Mutating an antibody Fv against a MarR family regulator

The target is a MarR family winged helix-turn-helix transcriptional regulator from Bacillales.

Target sequence: MNEEPFFQQFITFTASVYQLKHALTNDLRPNDLTPIQYSILEYVSINQPVILSEISDCLQISLPNTSRELKKLTKKNLIMKFTDEKNRRKQFISLSDEGKG

Starting Fv, numbered sequentially along the heavy (H:) and light (L:) chains: VH: DVQLQESGPSLVKPSQTLSLTCSVTGDPRRIFLLSWIRKFPGNRLEYMGYVNYLGNPRYNPSLKSRISITRDTSKNQYYLDLNSVTTEDTATYYCANHPGGYWGQGTLVTVSA VL: DIVLTQSPATLSVTPGNSVSLSCRASQSVDSSLHWYQQKSHESPRLLIKAASFRMSGIPSRFSGSGSGTDFTLSINSVETEDFGMYFCQQIEDGNRTFGGGTKLEIK

A model of the two together, with the target as the first chain:
């Protein structure tokens, strides 16, 4: 019997659900997002503002991979970053207006 | 929104296993980390550990040999098992969704002969 | 192991006055520090996330500052509903350690 890791199975299932949801909605802007990207957006929508290490820890995605996916989501204008005025090196992540839908 | 509620025995004998349930109502997709925290007499909080949305746990090292945190997604329930309890495990036990800030009301568990 | 030291252990204040509560970490946690309030017979409530972000619904008299090892929760013009326990928590590592708490009580 094939006993694949739960994380890989969850990613595959999540991708299928989000692709089906996208196909069934009247979304005028194509959002062909990967399962990881959907998970990040869902996390941010619920918990914003968040920091990178929080996303990495809570979603069990490596820090480098989390950073790369956030960069892709920023390029898609679905999230935005802003700095804490008291700590200029700390960046918060929130949904953009487009990411809110 | 999400609501959390702890349930289980209020009295456990030393050397036994303390077993608690956290029941989730509302939108279960808001639970990314389900944590267990306890408050001792004297108001000290201790983070016990979590299970994440993938079912992977992480435990406080001081408890690692005795603790198990699991879930049943079909029932929207999360479980804490703490083995080999002593009177020092007497505390109010909370489940919480960190970092979302949703906490259960807490349940007092007394460990006594 | 990251240890959080909160001071003072007890802080007595007359309503209307302002206070500051300290949390010091044994090593840098950058800004990965949360502040909670717990009133008698209630569950803890998240006030401030990531050192300085006030959560929705938290009064503007609460503010957080600091980074690295030294953090402060400030309460401008304390109100009677503010009395209770205050805890800091680090989330820099997965151990998510709490501080020992500060009791804010009426003078």
């Amino acid at each position: 019997m094939n006993e694949e890791p739960f994380f890989q199975q969850f990613i595959t299932f999540t991708a299928s659900v989000y692709q089906l949801k996208h196909a069934l909605t009247n979304d005028l802007r194509p959002n062909d997002l990967t399962p990881i990207q959907y998970s990040i957006l869902e996390y941010v929508s619920i918990n914003q503002p968040v920091i990178l290490s929080e996303i990495s820890d809570c979603l069990q995605i490596s820090l480098p991979n989390t950073s790369r996916e956030l960069k892709k989501l920023t390029k898609k204008n679905l999230i935005m970053k802003f700095t804490d005025e008291k700590n200029r090196r700390k960046q918060f992540i929130s949904l953009s207006d487009e990411g809110k839908g | 929104d999400v609501q959390l509620q702890e349930s289980g025995p209020s009295l456990v004998k030393p050397s036994q296993t303390l077993s608690l349930t956290c029941s989730v109502t509302g939108d279960p997709r808001r639970i990314f980390l389900l944590s267990w925290i306890r408050k001792f007499p004297g108001n000290r909080l201790e983070y016990m550990g979590y299970v994440n949305y993938l079912g992977n746990p992480r435990y406080n090292p001081s408890l690692k040999s005795r603790i198990s945190i699991t879930r049943d997604t079909s029932k929207n329930q999360y479980y804490l098992d703490l083995n080999s309890v002593t009177t020092e495990d007497t505390a109010t036990y909370y489940c919480a969704n960190h970092p979302g800030g949703y906490w259960g009301q807490g349940t007092l568990v007394t460990v006594s002969a | 192991d990251i240890v959080l030291t909160q001071s003072p252990a007890t802080l007595s204040v007359t309503p209307g006055n302002s206070v500051s509560l300290s949390c010091r970490a044994s090593q840098s946690v950058d800004s990965s520090l949360h502040w909670y309030q717990q009133k008698s017979h209630e569950s803890p409530r998240l006030l401030i996330k990531a050192a300085s972000f006030r959560m929705s619904g938290i009064p503007s008299r609460f503010s957080g500052s600091g980074s690295g090892t030294d953090f402060t929760l400030s309460i401008n013009s304390v109100e009677t509903e503010d009395f209770g326990m205050y805890f800091c928590q680090q989330i820099e590592d997965g151990n998510r350690t709490f501080g020992g708490g500060t009791k804010l009580e009426i003078k």

All structures and binding outcomes here come from computer prediction, and none is measured in the laboratory.

Design 1 puts H:Y53N and H:L54D into CDR-H2 of the starting Fv, the initial working design. H:Y53 rests against target L59 and hydrogen-bonds to its backbone, while H:L54 only grazes it. (Residues without a prefix are the target's.) How does predicted affinity change?

Result: It falls, and the mutations are dropped. The variant cannot be placed reliably, but small polar side chains probably make poor partners for a leucine.

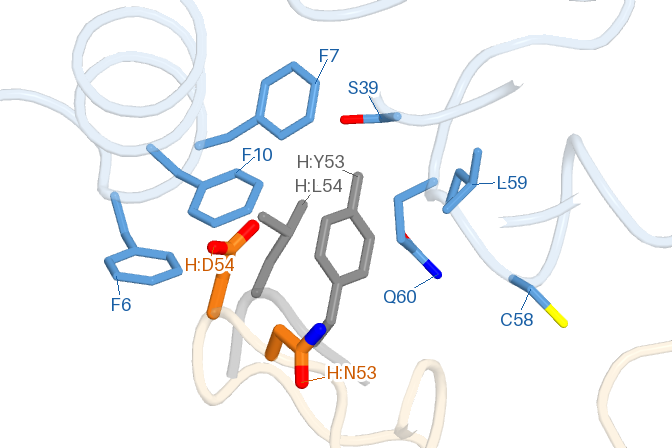
H:Y53N and H:L54D overlaid on the earlier pose near F10, L59 and Q60, with old side chains gray, new ones orange and target residues blue. Only one of the repeated predictions is pictured each time, with dashes for its possible hydrogen bonds; the description keeps to bonds found in a majority of the models.

Design 2 combines H:R29I in CDR-H1 with L:S31A in CDR-L1. H:R29 brushes E42 and I46; L:S31 hydrogen-bonds to N87 and lies against K90. True or false: the variant and the working design are predicted to bind about equally?

Result: True, and the working design stays. The new contacts are uncertain, but alanine has no hydroxyl, so the bond to N87 seems dispensable.

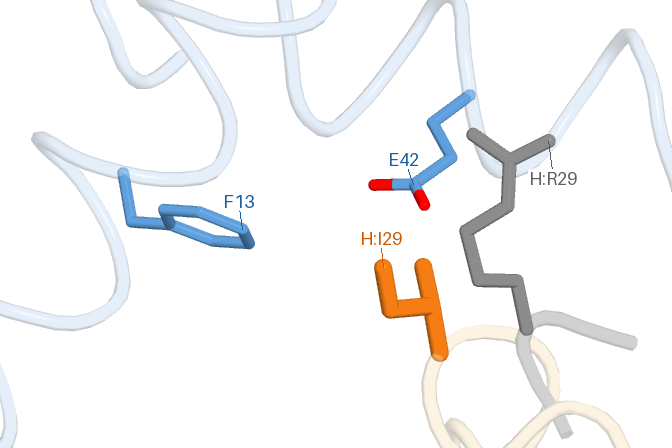
H:R29I with target F13 and E42.

Design 3 makes H:R29Y and L:S31P, plus L:S52M and L:F53P in CDR-L2. H:R29 skims E42 and I46, L:S31 meets N87 and K90, L:S52 hydrogen-bonds to D84, and L:F53 leans on P49. Are these mutations tolerated without loss of predicted affinity?

Result: Yes, it is about unchanged, and none is kept. No dependable pose emerges, though tolerance of such drastic changes suggests these loop contacts contribute little so far.

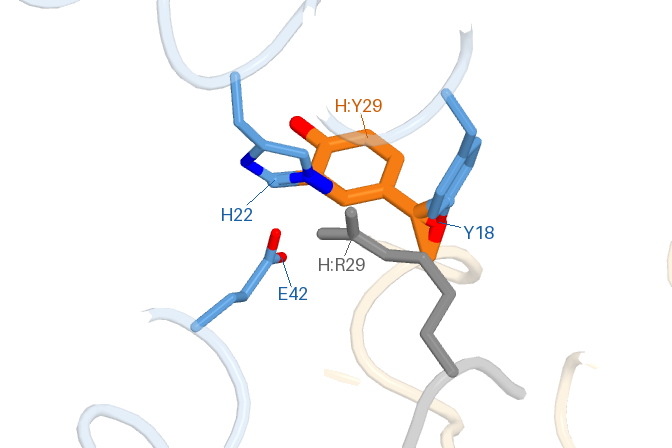
H:R29Y with target Y18, H22 and E42.

Design 4 carries H:R29I, H:F32L, L:S31G and L:S52N. In CDR-H1, H:F32 nestles among the helical residues E42, Y43, I46 and L59. H:R29 grazes that patch, and the serines bond to N87 and D84. What happens to predicted affinity?

Result: It drops, so the variant is discarded. Its pose is unresolved. The other positions have tolerated changes, which casts suspicion on H:F32L: leucine may fill the patch less well than a ring.

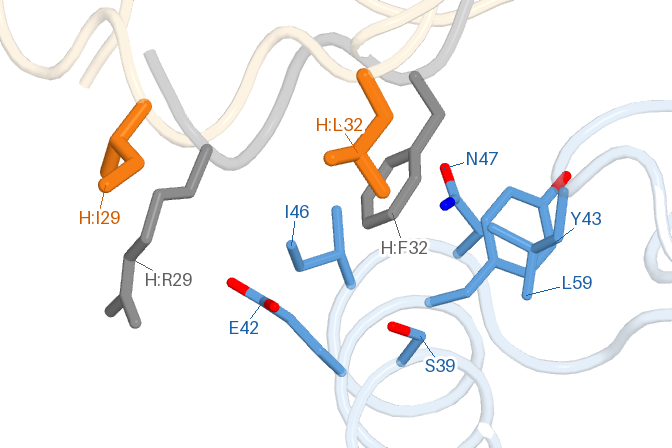
H:F32L and H:R29I overlaid on the earlier pose near E42, Y43, I46 and L59.

Design 5 introduces H:R30Y, H:F32W, H:N52Y and L:S32Y. H:R30 lies against I46, beside the H:F32 patch. H:N52 lightly touches C58 and Q60, as L:S32 does I51 and S53. Is it true that modelled binding stays about equal?

Result: No, the variant is predicted to bind worse and is set aside. So many bulky rings could crowd the interface, but there is no trustworthy structure to show it.

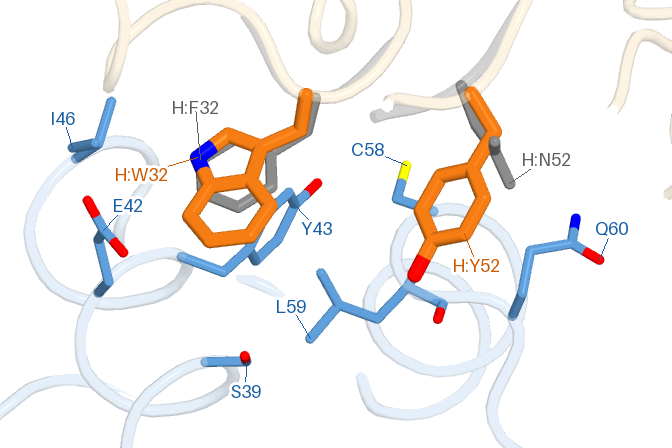
H:F32W and H:N52Y overlaid on the earlier pose near Y43, I46, C58 and Q60.

Design 6 makes H:R29P, H:L33F, H:P99R and L:D30T. H:L33 sits on C58, and H:P99 in CDR-H3 meets Y43, N47 and E54. H:R29 just reaches E42 and I46, and L:D30 just reaches K90. Does predicted affinity survive intact?

Result: No, some is lost, and the working design stands. The pose is uncertain; larger side chains may fit poorly around C58 and Y43.

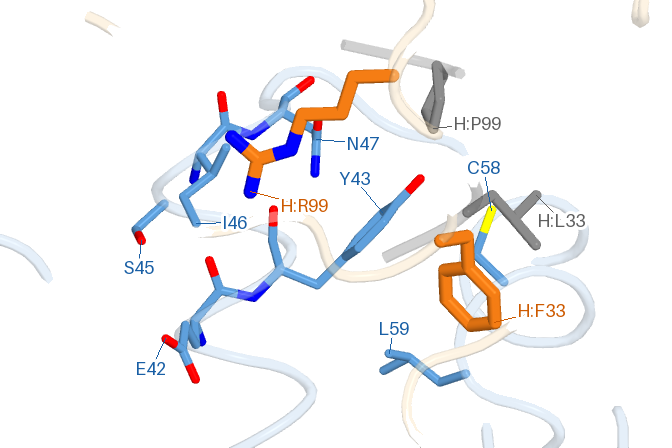
H:P99R and H:L33F overlaid on the earlier pose near Y43, N47 and C58.

Design 7 pairs H:N52Q with H:L54I. The old residues make only glancing contact, H:N52 with C58 and Q60, and H:L54 with L59. How does predicted affinity respond?

Result: It declines, and neither mutation is kept. With no reliable pose, the cost of such conservative changes goes unexplained.

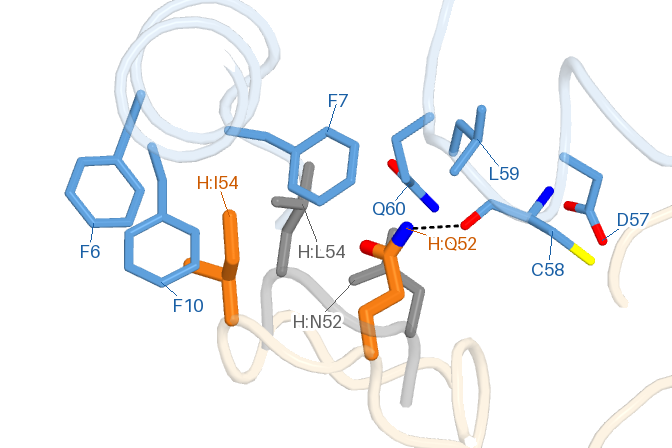
H:N52Q and H:L54I with target C58, L59 and Q60.

Design 8 combines H:Y53F and H:P99K. The tyrosine packs and hydrogen-bonds at L59, and the proline contacts Y43, N47 and E54. True or false: predicted binding matches the working design's?

Result: False; it is weaker, and the pair is dropped. The contacts cannot be established. As in design 6, a long cationic side chain may not suit H:99, although the lost hydroxyl could also matter.

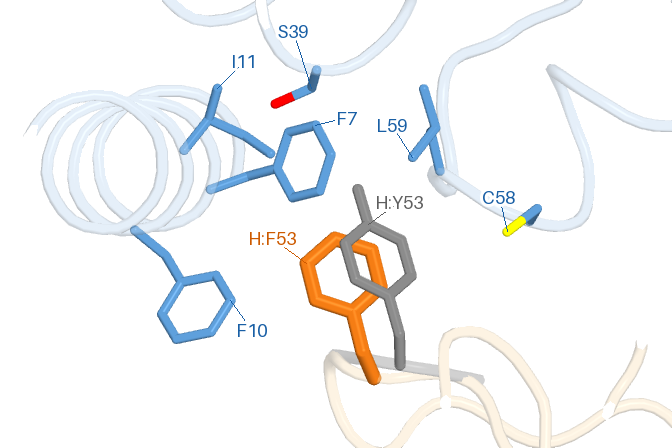
H:Y53F with target F10, S39, C58 and L59.

Design 9 makes H:L54F, L:S31A, L:S52P and L:F53I. H:L54 grazes L59, while the light-chain residues contact N87 and K90, D84, and P49, respectively. Is this set tolerated without loss of predicted affinity?

Result: No, it falls, and the set is abandoned. The placement is doubtful, and no single mutation can be blamed.

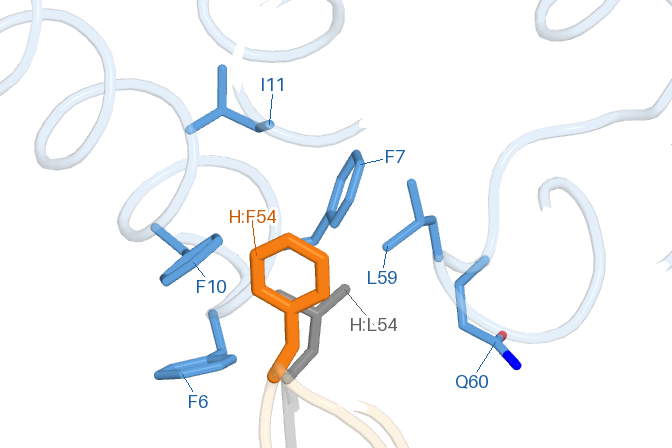
H:L54F overlaid on the earlier pose near F7, F10, L59 and Q60.

Design 10 makes H:R29S and H:L54Q. H:R29 is at the fringe of E42 and I46, and H:L54 at the fringe of L59. Which way does predicted affinity move?

Result: Down, so the working design remains. No firm pose is available. Since H:29 has accepted other residues, glutamine at H:54 is the likelier liability.

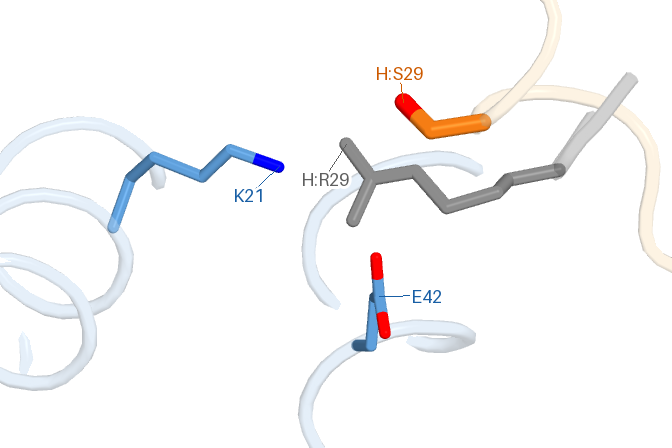
H:R29S with target K21 and E42.

Design 11 joins H:Y53K to L:S31A, replacing the tyrosine that bonds to the L59 backbone and the serine that bonds to N87. Is it true that predicted binding stays about equal?

Result: It is, and the pair is not adopted. The geometry is unsettled, but lysine may offset the lost ring by reaching an acidic residue.

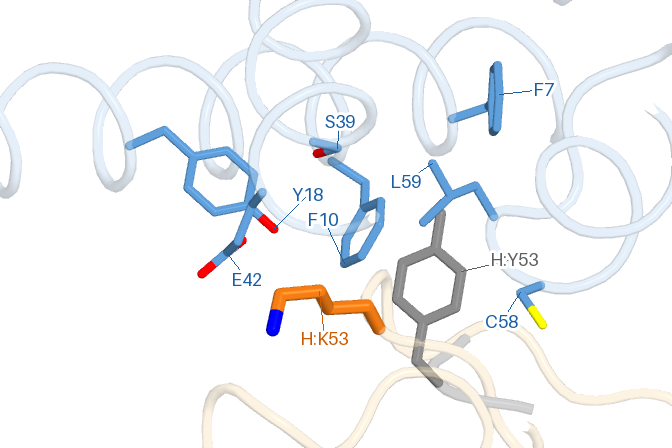
H:Y53K with target Y18, S39, E42 and L59.

Design 12 makes L:S31Q and L:F53V. The serine contacts N87 and K90, and the phenylalanine rests on P49. Is predicted affinity preserved?

Result: Yes, it holds steady, and the working design is unchanged. The pose shifts: L:Q31 keeps K90 but not the N87 bond, L:V53 still covers P49, and H:Y53 picks up S39. These gains and losses may roughly cancel.

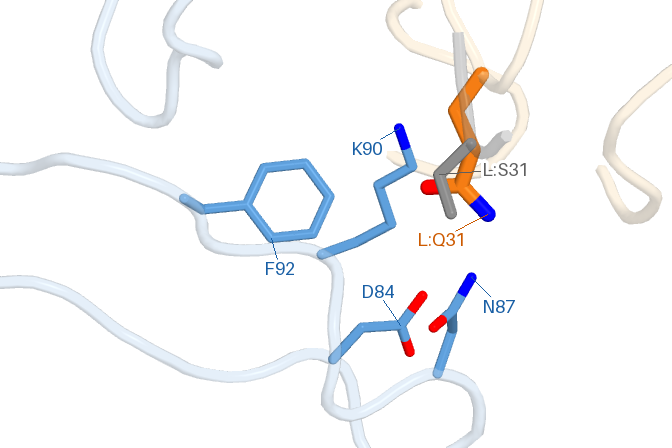
L:S31Q with target D84, N87, K90 and F92.

Design 13 rewrites CDR-H2 with H:Y53K, H:L54Y, H:N56L and H:P57T. H:Y53 bonds to and rests on L59, H:L54 grazes it, and the other two have no stable target contact. What happens to predicted affinity?

Result: It rises, and this becomes the working design. In a shifted pose, H:K53 forms a salt bridge with E42, H:Y54 hydrogen-bonds to S39, H:L56 lies against F10 and Q60, and the H:T57 backbone bonds to Q60. H:Y50 and H:N52 gain bonds to the backbones of D57 and C58, while H:R30 loses its packing on I46. H:Y53K brought no gain in design 11, so the benefit probably comes from the loop reseating as a whole.

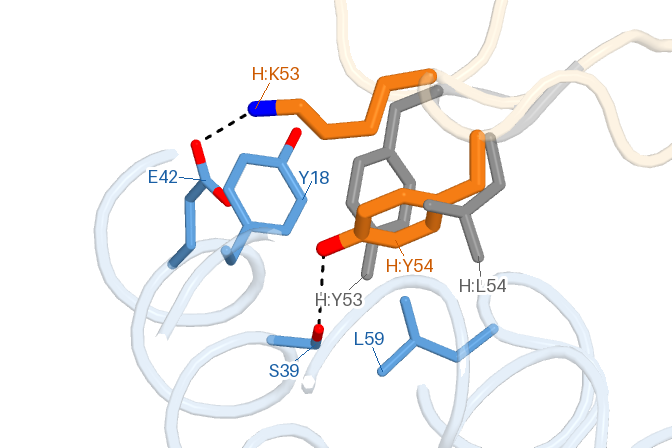
H:L54Y and H:Y53K near Y18, S39, E42 and L59, with the earlier binder overlaid on the variant's pose.

Design 14 makes H:Y50L, L:D30G and L:K49Y. H:Y50 hydrogen-bonds to Q60 and the D57 backbone. Framework residue L:K49 bonds to the N47 and P49 backbones and pairs with E54, while L:D30 has no lasting contact. True or false: predicted binding stays about equal?

Result: False; it is far weaker, and the variant is discarded. Its pose is unreliable, but leucine cannot make the tyrosine's hydrogen bonds and tyrosine lacks the lysine's charge, so two polar anchors probably go at once.

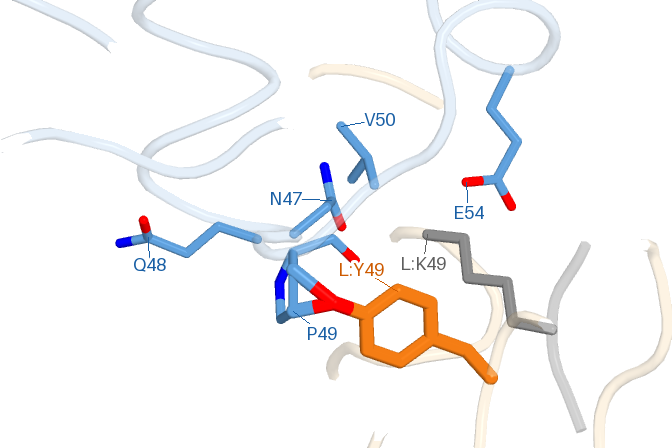
L:K49Y with target N47, P49 and E54.

Design 15 makes H:G100R in CDR-H3 and L:D93G in CDR-L3. Neither old residue touches the target consistently. Are they tolerated without loss of predicted affinity?

Result: Yes, it even improves, and both are carried forward. H:R100 hydrogen-bonds to the I46 backbone and lies along N47, whereas L:G93 stays out of contact. The arginine's reach is the visible explanation, though removing the aspartate could help indirectly.

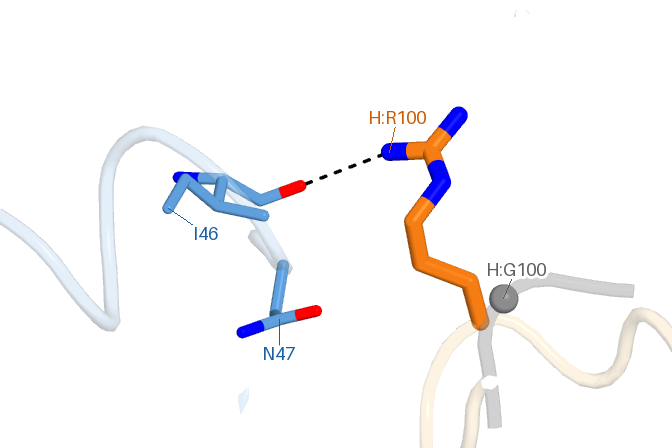
H:G100R with target I46 and N47.

Design 16 combines H:L33V, L:S32G and L:S52I. H:L33 rests on C58, L:S32 hydrogen-bonds to S53, and L:S52 now only skims D84, K86, N87 and F92. How does predicted affinity change?

Result: It increases, and all three join the working design. H:V33 keeps C58, L:G32 just brushes I51, and L:I52 packs against D84 and the strand residue F92. L:S31 also reaches F92, L:S67 bonds to N87 and L:E92 bonds to S53, while L:A50 leaves I51. Smaller side chains may let the Fv settle as isoleucine covers the aromatic ring.

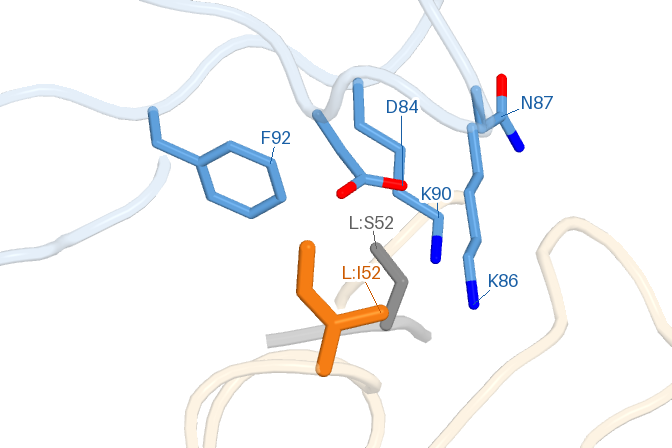
L:S52I with target D84, N87 and F92.

Design 17 makes H:R30F, H:F32W, H:Y50N and H:P99H. H:R30 grazes I46, and H:F32 sits among E42, Y43, I46 and L59. H:Y50 bonds to D57 and Q60, and H:P99 rests on N47. Is it true that predicted binding stays about equal?

Result: No, it is far worse, and the set is dropped. H:F30 meets I46, H:W32 adds S39, and H:H99 hydrogen-bonds to Y43 and E54, but H:N50 loses steady contact. Asparagine is probably too short to stand in for tyrosine, and tryptophan may also crowd its patch.

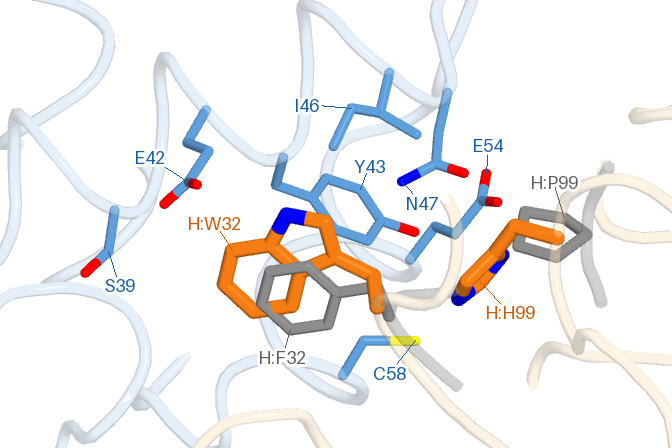
H:F32W and H:P99H with target E42, Y43, I46 and E54.

Design 18 pairs H:P99H with L:R96K. H:P99 lies against N47, and L:R96 in CDR-L3 forms a salt bridge with D57. Is the pair tolerated without loss of predicted affinity?

Result: Yes, it improves, and both are kept. H:H99 hydrogen-bonds to Y43 and E54 and touches C58, and L:K96 preserves the salt bridge. H:Y54 gains A15, while H:F32 loses E42 and L:K49 loses its bridge to E54. Histidine's compact polar ring appears to suit this site, suggesting that design 17 suffered from its other mutations.

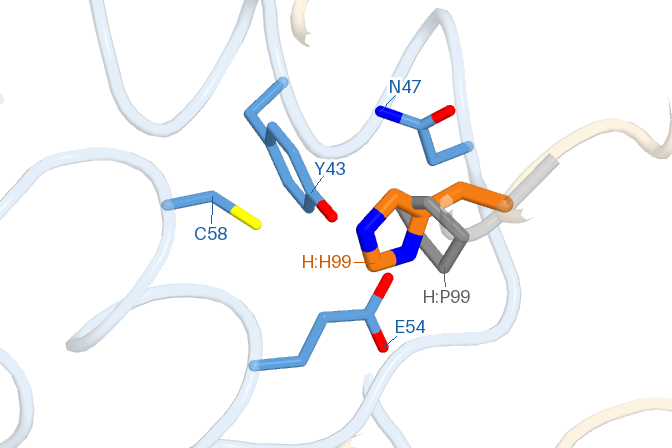
H:P99H with target Y43, N47, E54 and C58.

Design 18 is the best overall, carrying the mutations of designs 13, 15, 16 and 18. It is predicted to bind far better than the starting Fv, with moderate confidence in the modelled interface.

Its sequence: VH: DVQLQESGPSLVKPSQTLSLTCSVTGDPRRIFVLSWIRKFPGNRLEYMGYVNKYGLTRYNPSLKSRISITRDTSKNQYYLDLNSVTTEDTATYYCANHHRGYWGQGTLVTVSA VL: DIVLTQSPATLSVTPGNSVSLSCRASQSVDSGLHWYQQKSHESPRLLIKAAIFRMSGIPSRFSGSGSGTDFTLSINSVETEDFGMYFCQQIEGGNKTFGGGTKLEIK

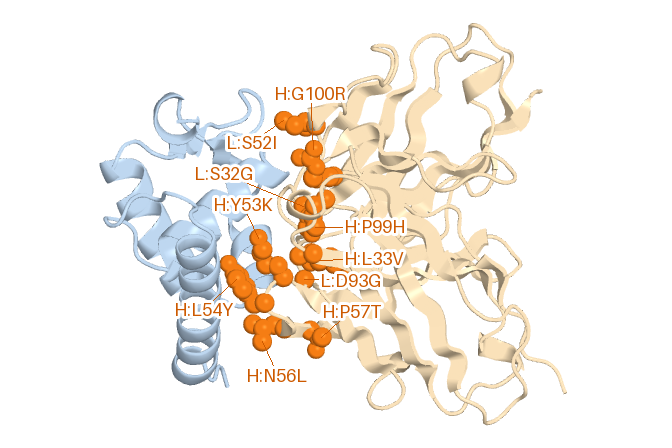
The whole final complex, with the target pale blue, the binder pale orange and side chains that differ from the start as orange spheres.

The predictions favor a binder that meets the target's helical acids with complementary side chains: H:K53 at E42, L:K96 and H:R58 at D57, and H:H99 between E54 and Y43. They also favor hydrogen bonds to exposed backbone, from H:Y50 to D57, H:N52 to C58, H:R100 to I46, and L:K49 to N47 and P49.

For packing, they favor H:F32 on Y43 and L59, a compact H:V33 on C58, H:Y54 across T14, A15, Y18 and S39, and H:L56 on I11 and Q60. Nonpolar L:I52 and L:F53 cover F92, while H:29 and L:31 appear permissive.

The predictions argue most strongly against replacing H:Y50, which both large losses share. They also discourage replacing L:K49, H:F32 or H:N52, and placing arginine or lysine at H:99. Because every design changes several residues, these preferences are inferences from combinations.